# Fitting a nanobody to a Hymenobacter VapC toxin

The nanobody covers a largely helical surface of a VapC family toxin from a Hymenobacter type II toxin-antitoxin system. The patch mixes aromatic rings and small side chains with acidic groups, so it offers both nonpolar packing and hydrogen bonds.

Target sequence: MRHFFVDTNVLIDYLSGREPFASDAAVLFDLAFTGRVTLYAASISFSNCHYIISRQYRTLNARALLADILPWLAVTDVSADVIAQGLTSGFTDFEDALQYYSARSNPLVEAIVTRNGKDFTLANIPVMEPALAIMLA

Starting nanobody: QVQLQESGGGLVQAGGSLRLSCAASGTIFKHLAMGWYRQAPGKQREWVAGILSTGETEYADFVKGRFTISRDNAKNTVFLQMNSLKPEDTAVYYCNRGFRGRPKSGIPWGKGTQVTVSS

Here is the predicted structure of the unmutated complex.
Amino acid sequence: MRHFFVDTNVLIDYLSGREPFASDAAVLFDLAFTGRVTLYAASISFSNCHYIISRQYRTLNARALLADILPWLAVTDVSADVIAQGLTSGFTDFEDALQYYSARSNPLVEAIVTRNGKDFTLANIPVMEPALAIMLA
Amino acid sequence: QVQLQESGGGLVQAGGSLRLSCAASGTIFKHLAMGWYRQAPGKQREWVAGILSTGETEYADFVKGRFTISRDNAKNTVFLQMNSLKPEDTAVYYCNRGFRGRPKSGIPWGKGTQVTVSS
């Protein structure tokens, strides 16, 4: 059983259908539906997905899409401790810091799955693209 | 709102065949794992078959190679080909998000399509 954290962009790829990225994201969710992996996502990613989809993909119902995937994700909380760690971190992007520290608050999370590994160069656990995560599952 | 519309049901004699369709709107259908479910009078809704976004399929034991689930992503549609129908297959058939067991999603159930198999 693998335990992968997916960043906000992987969620948006899946929910919006934007190619060429959506196909690998869909395979990750298939693996979760079949019980081959546990997928994790930060609670703040839901707010950000809602914002982006509502603005850029106006024919889609962002709340319905998020409600559909919520049962298949283990949500990592953005607690006061996560916020404090993010505020003092070296991450260039604060949202990435919040995602990272929320992921690390769950000891089962073994890797971060993202299209942009450069966003997580400070990570102390493996960072991989969706295609590699699919191969290792 | 994501909406699902089932069709293709009807009255058929035992041993006959029907093909059910489920049209999806308001979603990126090609990325969804989809399933067929059925509910006979006085019984709970039960899973029948599922299909992943990749096309991989699974079936409940009670359909034993008689049913085939398929999808047409260009038409946002999932199908259930039902062969060798038995009176026990009489039920309202529904589609929803899922692959095995009960769907865990916020997608509302459609009205379903009635399948009646006479002996």

Numbering runs sequentially along each chain and follows no antibody scheme. All structures and outcomes here are computed predictions, with nothing measured at the bench.

In the starting model, CDR1 lies across the target's Y14, G17, A22 and A26, and its K30 pairs with target E19. CDR2 hydrogen bonds to target D30. Binder A33 and R97 both meet target F33, and CDR3 also reaches the target's T34, D68, P71 and W72. Each mutant is built on and compared with the best design so far, which we call the reference.

## I28T, F99N and S105D

Together, I28T, F99N and S105D score below the starting design, which remains the reference. Originally, I28 rests against target S16, G17 and L60, F99 meets target T34, and S105 grazes target D68 and P71. The mutant cannot be placed reliably. Lost hydrophobic surface or a new acid near target D68 could be responsible, but the effects cannot be separated.

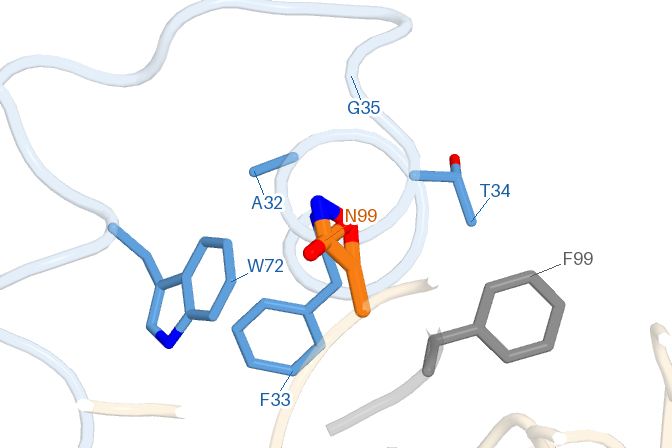
F99N near target F33, T34 and W72, with the old side chain gray, the new one orange and target residues blue. Throughout, dashed lines are the polar contacts of just the one model drawn; the text follows the consensus of the predictions, so the two can differ.

## T27L

T27L in CDR1 scores above the reference and is carried forward. Leucine, like threonine, only brushes target L65, while binder I28 loses its packing with target S16 and H31 its contacts with target Y14. A nonpolar side chain may suit a leucine neighbour, but the contacts do not explain the gain.

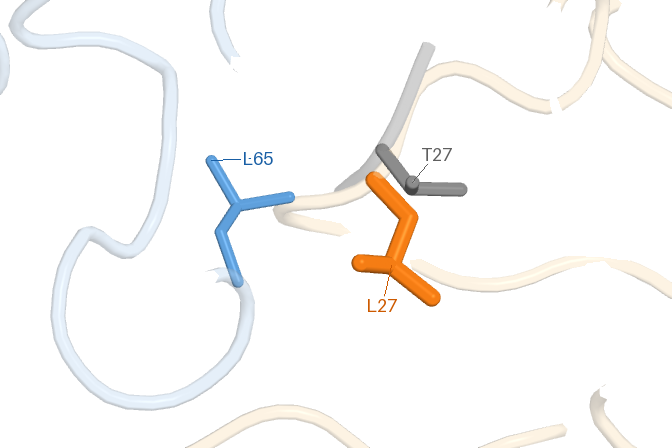
T27L beside target L65.

## H31Y

With H31Y, the design scores far above the reference and replaces it. Histidine hydrogen bonds to target E19 and lies against target A22 and A26. Tyrosine does the same and also reaches target G17, so the larger ring probably covers these small residues better while still satisfying the acid. Elsewhere, binder K104 trades packing with target P71 for contacts with target F33.

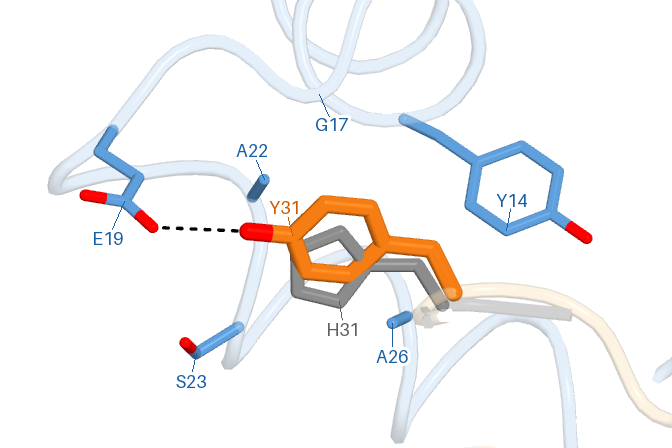
H31Y among target G17, E19, A22 and A26.

## L32M, R102E and S105Y

The combination of L32M, R102E and S105Y scores far below the reference and is dropped. Binder position 32 stays marginal, and 102 has no stable target contact with either side chain. Y105 exchanges the serine's hydrogen bond to target D68 for packing against target A67 and P71. The charge reversal at 102 could be unwelcome near an acidic surface, though no single mutation is isolated here.

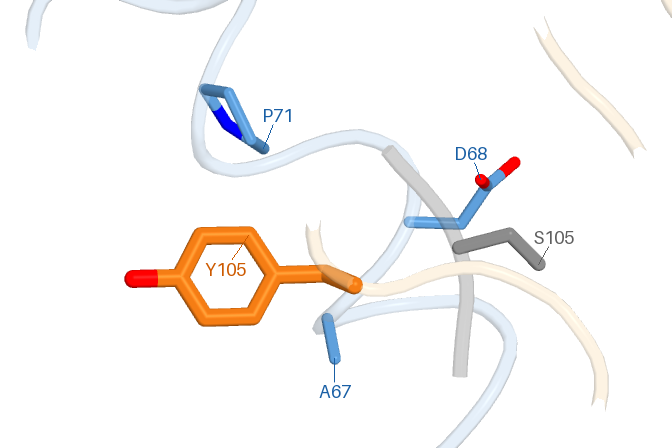
S105Y near target A67, D68 and P71, with the old binder laid onto the new pose.

## L32M, S105Y and G106P

The mutant carrying L32M, S105Y and G106P scores far above the reference, and all three mutations are kept. M32 only grazes target Y14. Y105 lies against target P71 in place of the serine's bond to target D68, and P106 loses the glycine's backbone hydrogen bond with target A67. The pose shifts, bringing binder F99 and the R100 backbone onto target F33, and L52 back onto target T34.

Proline has no lasting contact of its own, so it may act by shaping CDR3. This mutant differs from the previous one both in having P106 and in retaining R102, and either could account for the contrast.

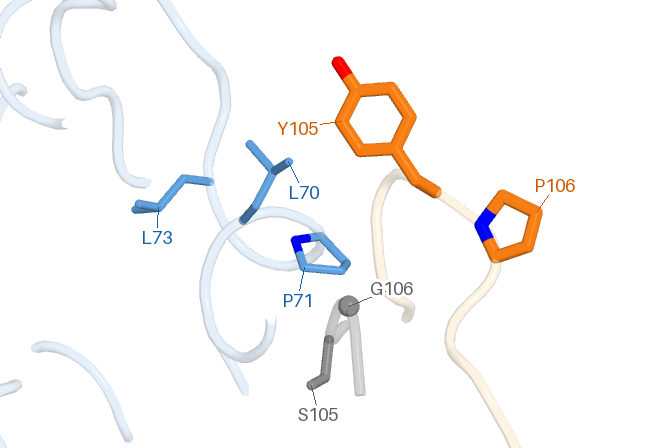
S105Y and G106P near target L70, P71 and L73, with the old binder laid onto the new pose.

## L52N

In CDR2, L52N scores below the reference, so leucine stays. Leucine spans target D30 and T34, whereas asparagine reaches only the aspartate. Nonpolar contact with the threonine appears useful, and new interactions elsewhere, including a salt bridge from binder E58 to target R36, do not compensate.

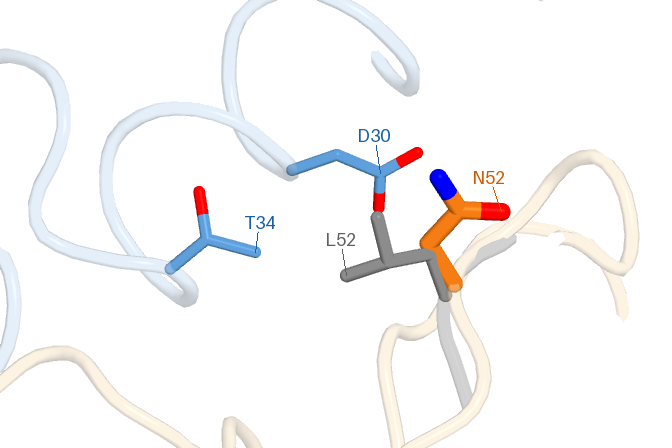
L52N beside target D30 and T34.

## G26L

G26L scores below the reference and is set aside. The glycine skims target L65 and the leucine skims target D68, so direct contact says little. Binder I28 and Y31 gain packing with target Y14, while L52 loses its packing with target T34 and F99 with target F33. Replacing glycine may reshape CDR1 enough to disturb the wider fit.

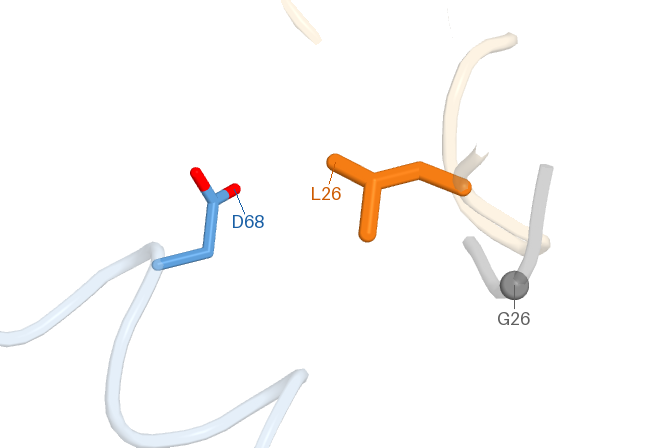
G26L near target D68.

## Y105D

On its own, Y105D scores far below the reference, and tyrosine is retained. The ring that lay against target P71 is gone, and the prediction no longer settles on a trustworthy pose. Aromatic rings stack well on proline, whereas aspartate offers little nonpolar surface and may be repelled by target D68.

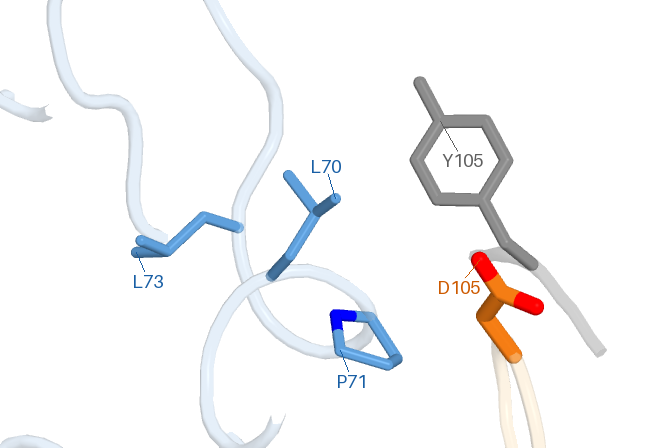
Y105D near target L70, P71 and L73.

## L27W

Enlarging the side chain with L27W gives a mutant that scores below the reference. The leucine, which stays, has only glancing contact with target L65 and D68. Tryptophan presses on that aspartate, while binder R97 loses its hydrogen bond to target Y14 and its packing with target F33. Bulk at this edge may displace more useful contacts.

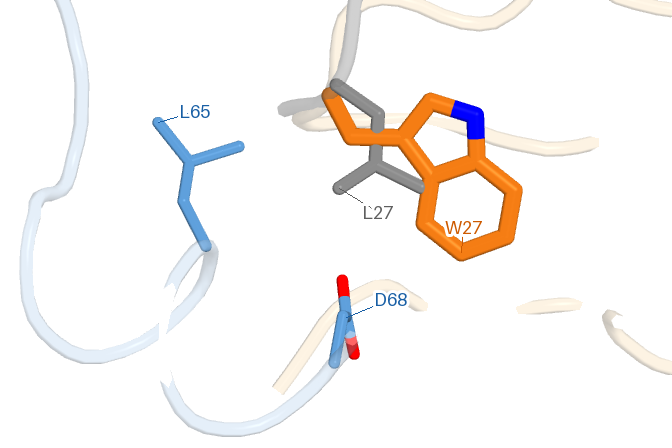
L27W beside target L65 and D68.

## I28F, G98N and R102S

Introduced together, I28F, G98N and R102S score far below the reference and are discarded. Where isoleucine meets target S16, F28 meets target Y14, L15, L65 and I69. N98 makes firmer contact with target W72, and position 102 remains peripheral. Binder R97 again loses its contacts with target Y14 and F33. The added packing may come at the expense of the central fit, but we cannot say which mutation is responsible.

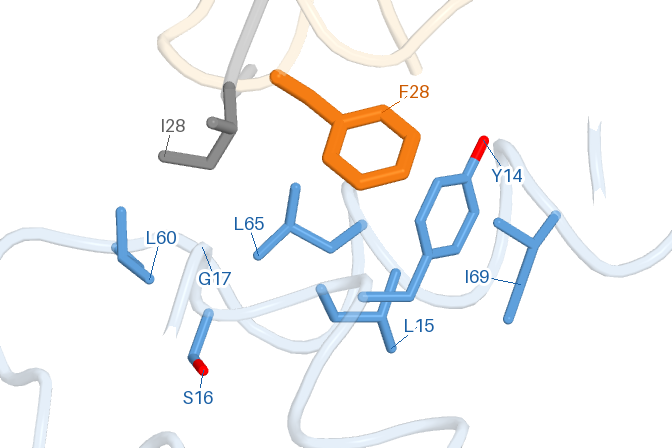
I28F among target Y14, L15, S16, L65 and I69.

## P103I

P103I scores far below the reference, which keeps its proline. That ring sits against target P71 and W72, and with isoleucine there is no dependable model of the complex. Since isoleucine is also nonpolar, the likely requirement is proline's shape or its restraint on the CDR3 backbone.

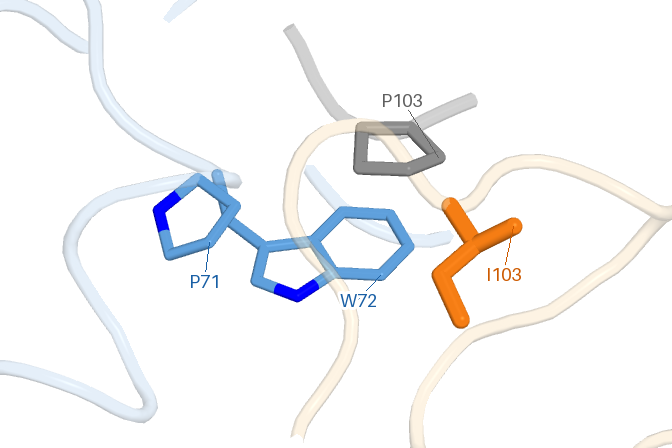
P103I near target P71 and W72, with the mutant laid onto the earlier design's pose.

## G98F

The G98F mutant scores below the reference and is not kept. Glycine lightly touches target F33 and W72, while phenylalanine settles against target T34. Meanwhile binder A33, L52 and R97 lose packing with target F33, T34 and D68, respectively. The ring seems to find room only by unseating its neighbours.

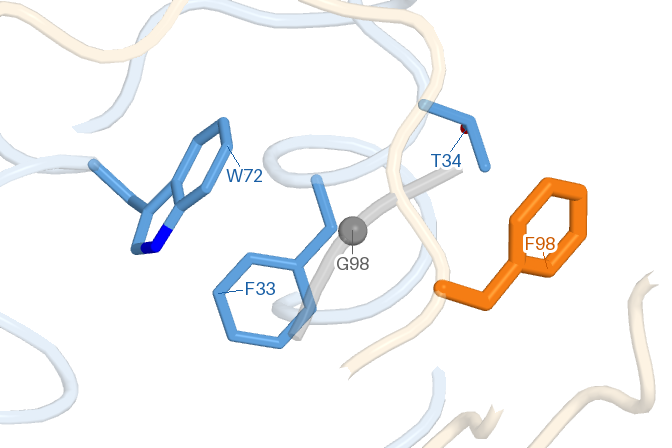
G98F among target F33, T34 and W72.

## F99G

F99G scores about level with the reference, which is left unchanged. Phenylalanine covers target F33 and T34, and glycine instead makes a backbone hydrogen bond with target F33. Either the ring contributes little or the new bond offsets its loss.

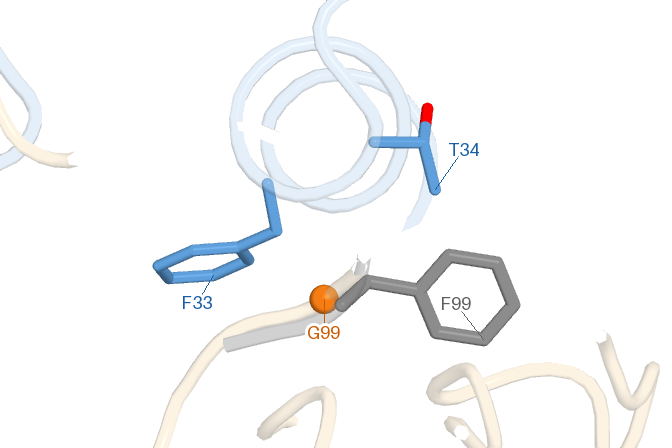
F99G beside target F33 and T34.

## A33G

Removing a methyl group with A33G yields a design that scores below the reference, so alanine stays. That methyl rests on target F33, whereas glycine only grazes target D30 and F33. This small hydrophobic contact appears to matter, although added backbone flexibility could also contribute.

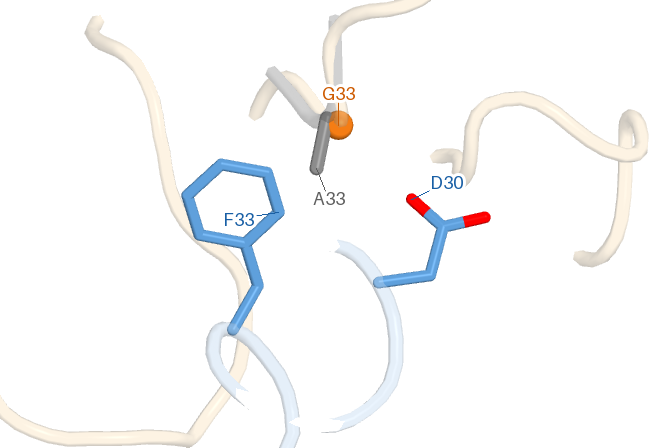
Binder A33G near target D30 and F33.

## G101V

With G101V, the design scores much the same as the reference, and glycine is retained. Both residues make a backbone hydrogen bond with target F33. Valine adds packing against target F33 and T34 with no clear benefit, which suggests that the main chain does the useful work here.

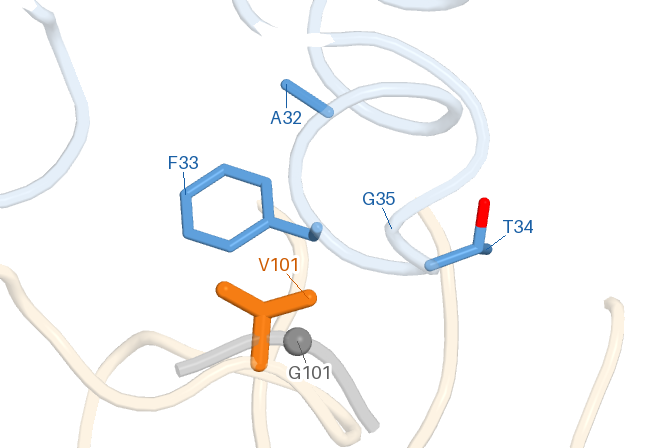
G101V alongside target A32, F33, T34 and G35.

## K104R

K104R scores on a par with the reference and is not adopted. Arginine preserves the lysine's backbone hydrogen bond with target P71 and its packing with target P71 and L73, and also reaches target A74. The two long, positive side chains appear interchangeable.

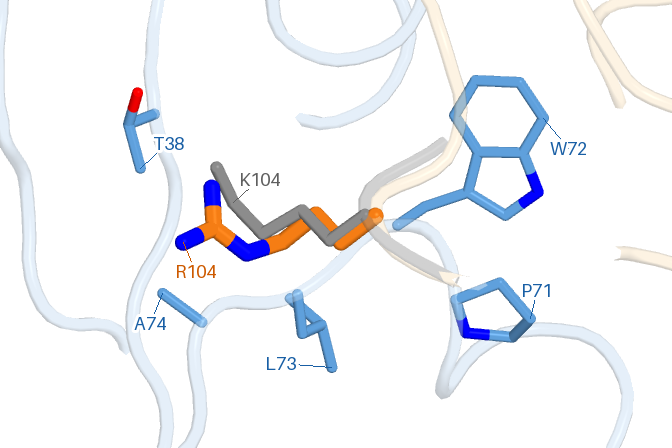
K104R near target P71, L73 and A74.

## S53R

The CDR2 mutation S53R scores far below the reference and is dropped. Serine hydrogen bonds to target D30 through both backbone and hydroxyl. Arginine replaces these bonds with a salt bridge and spreads onto target A26, while binder Y31 loses its contacts with target E19, A22 and A26. The charge is complementary, but the long side chain probably crowds the tyrosine out of its site.

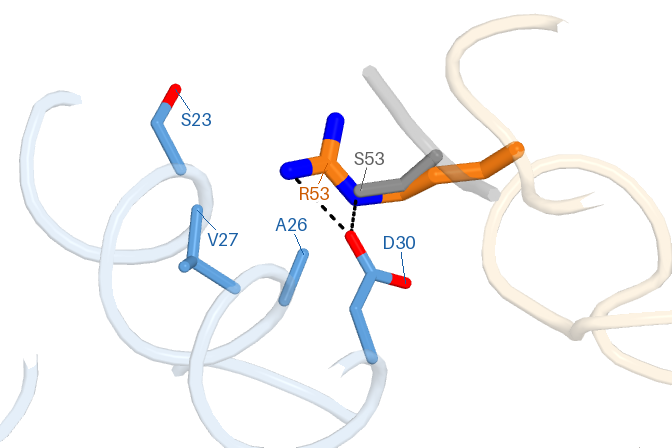
S53R among target S23, A26, V27 and D30.

## R97Y

R97Y scores about even with the reference, so arginine remains. Arginine hydrogen bonds to target Y14 and forms a salt bridge with target D68. Tyrosine gives up both, but keeps the packing with target F33 and D68, adds target W72 and bonds to the backbone of target D68. The arginine's polar contacts therefore look replaceable, and the shared packing may matter more.

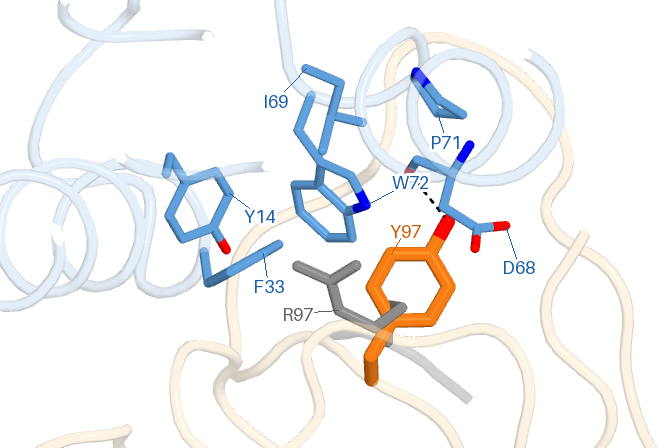
R97Y among target Y14, F33, D68 and W72.

## The final design and what this surface favors

The best design carries T27L, H31Y, L32M, S105Y and G106P. It scores far above the starting nanobody, and its interface is predicted with confidence.

Final nanobody: QVQLQESGGGLVQAGGSLRLSCAASGLIFKYMAMGWYRQAPGKQREWVAGILSTGETEYADFVKGRFTISRDNAKNTVFLQMNSLKPEDTAVYYCNRGFRGRPKYPIPWGKGTQVTVSS

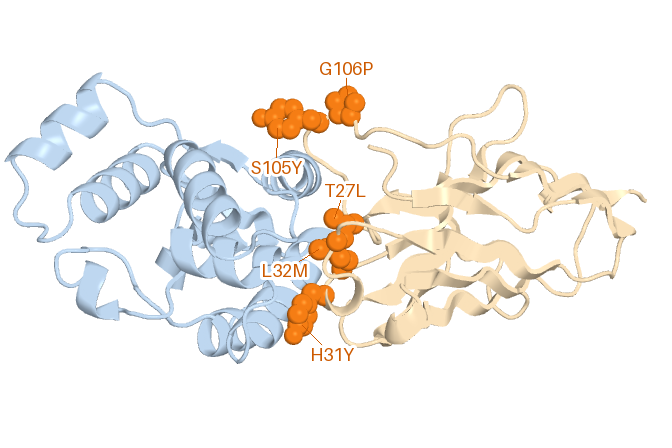
The whole final complex, with the target pale blue, the binder pale orange and side chains that differ from the start as orange spheres.

The predictions favor a binder that holds three neighbouring areas. Over target G17, E19, A22 and A26, they prefer tyrosine at binder position 31, combining a broad ring with a hydrogen bond. Around target D30, F33 and T34, they favor a small hydrogen-bonding serine at 53, a nonpolar leucine at 52 and the alanine methyl at 33, with arginine or tyrosine at 97. At target P71 and W72, they favor rings, with proline at 103 and tyrosine at 105.

CDR3 also bonds to the target backbone through binder positions 100, 101 and 104, and the substitutions tried at 99, 101 and 104 are tolerated when made singly. Leucine is the best of the residues tried at 27. M32 and P106 belong to a favorable combination, though neither is tested alone.

The predictions argue against added bulk at binder positions 26, 53 and 98, tryptophan at 27, aspartate at 105 and loss of the proline at 103. On this surface, a new salt bridge or a larger side chain is not expected to improve binding if it displaces the contacts around it.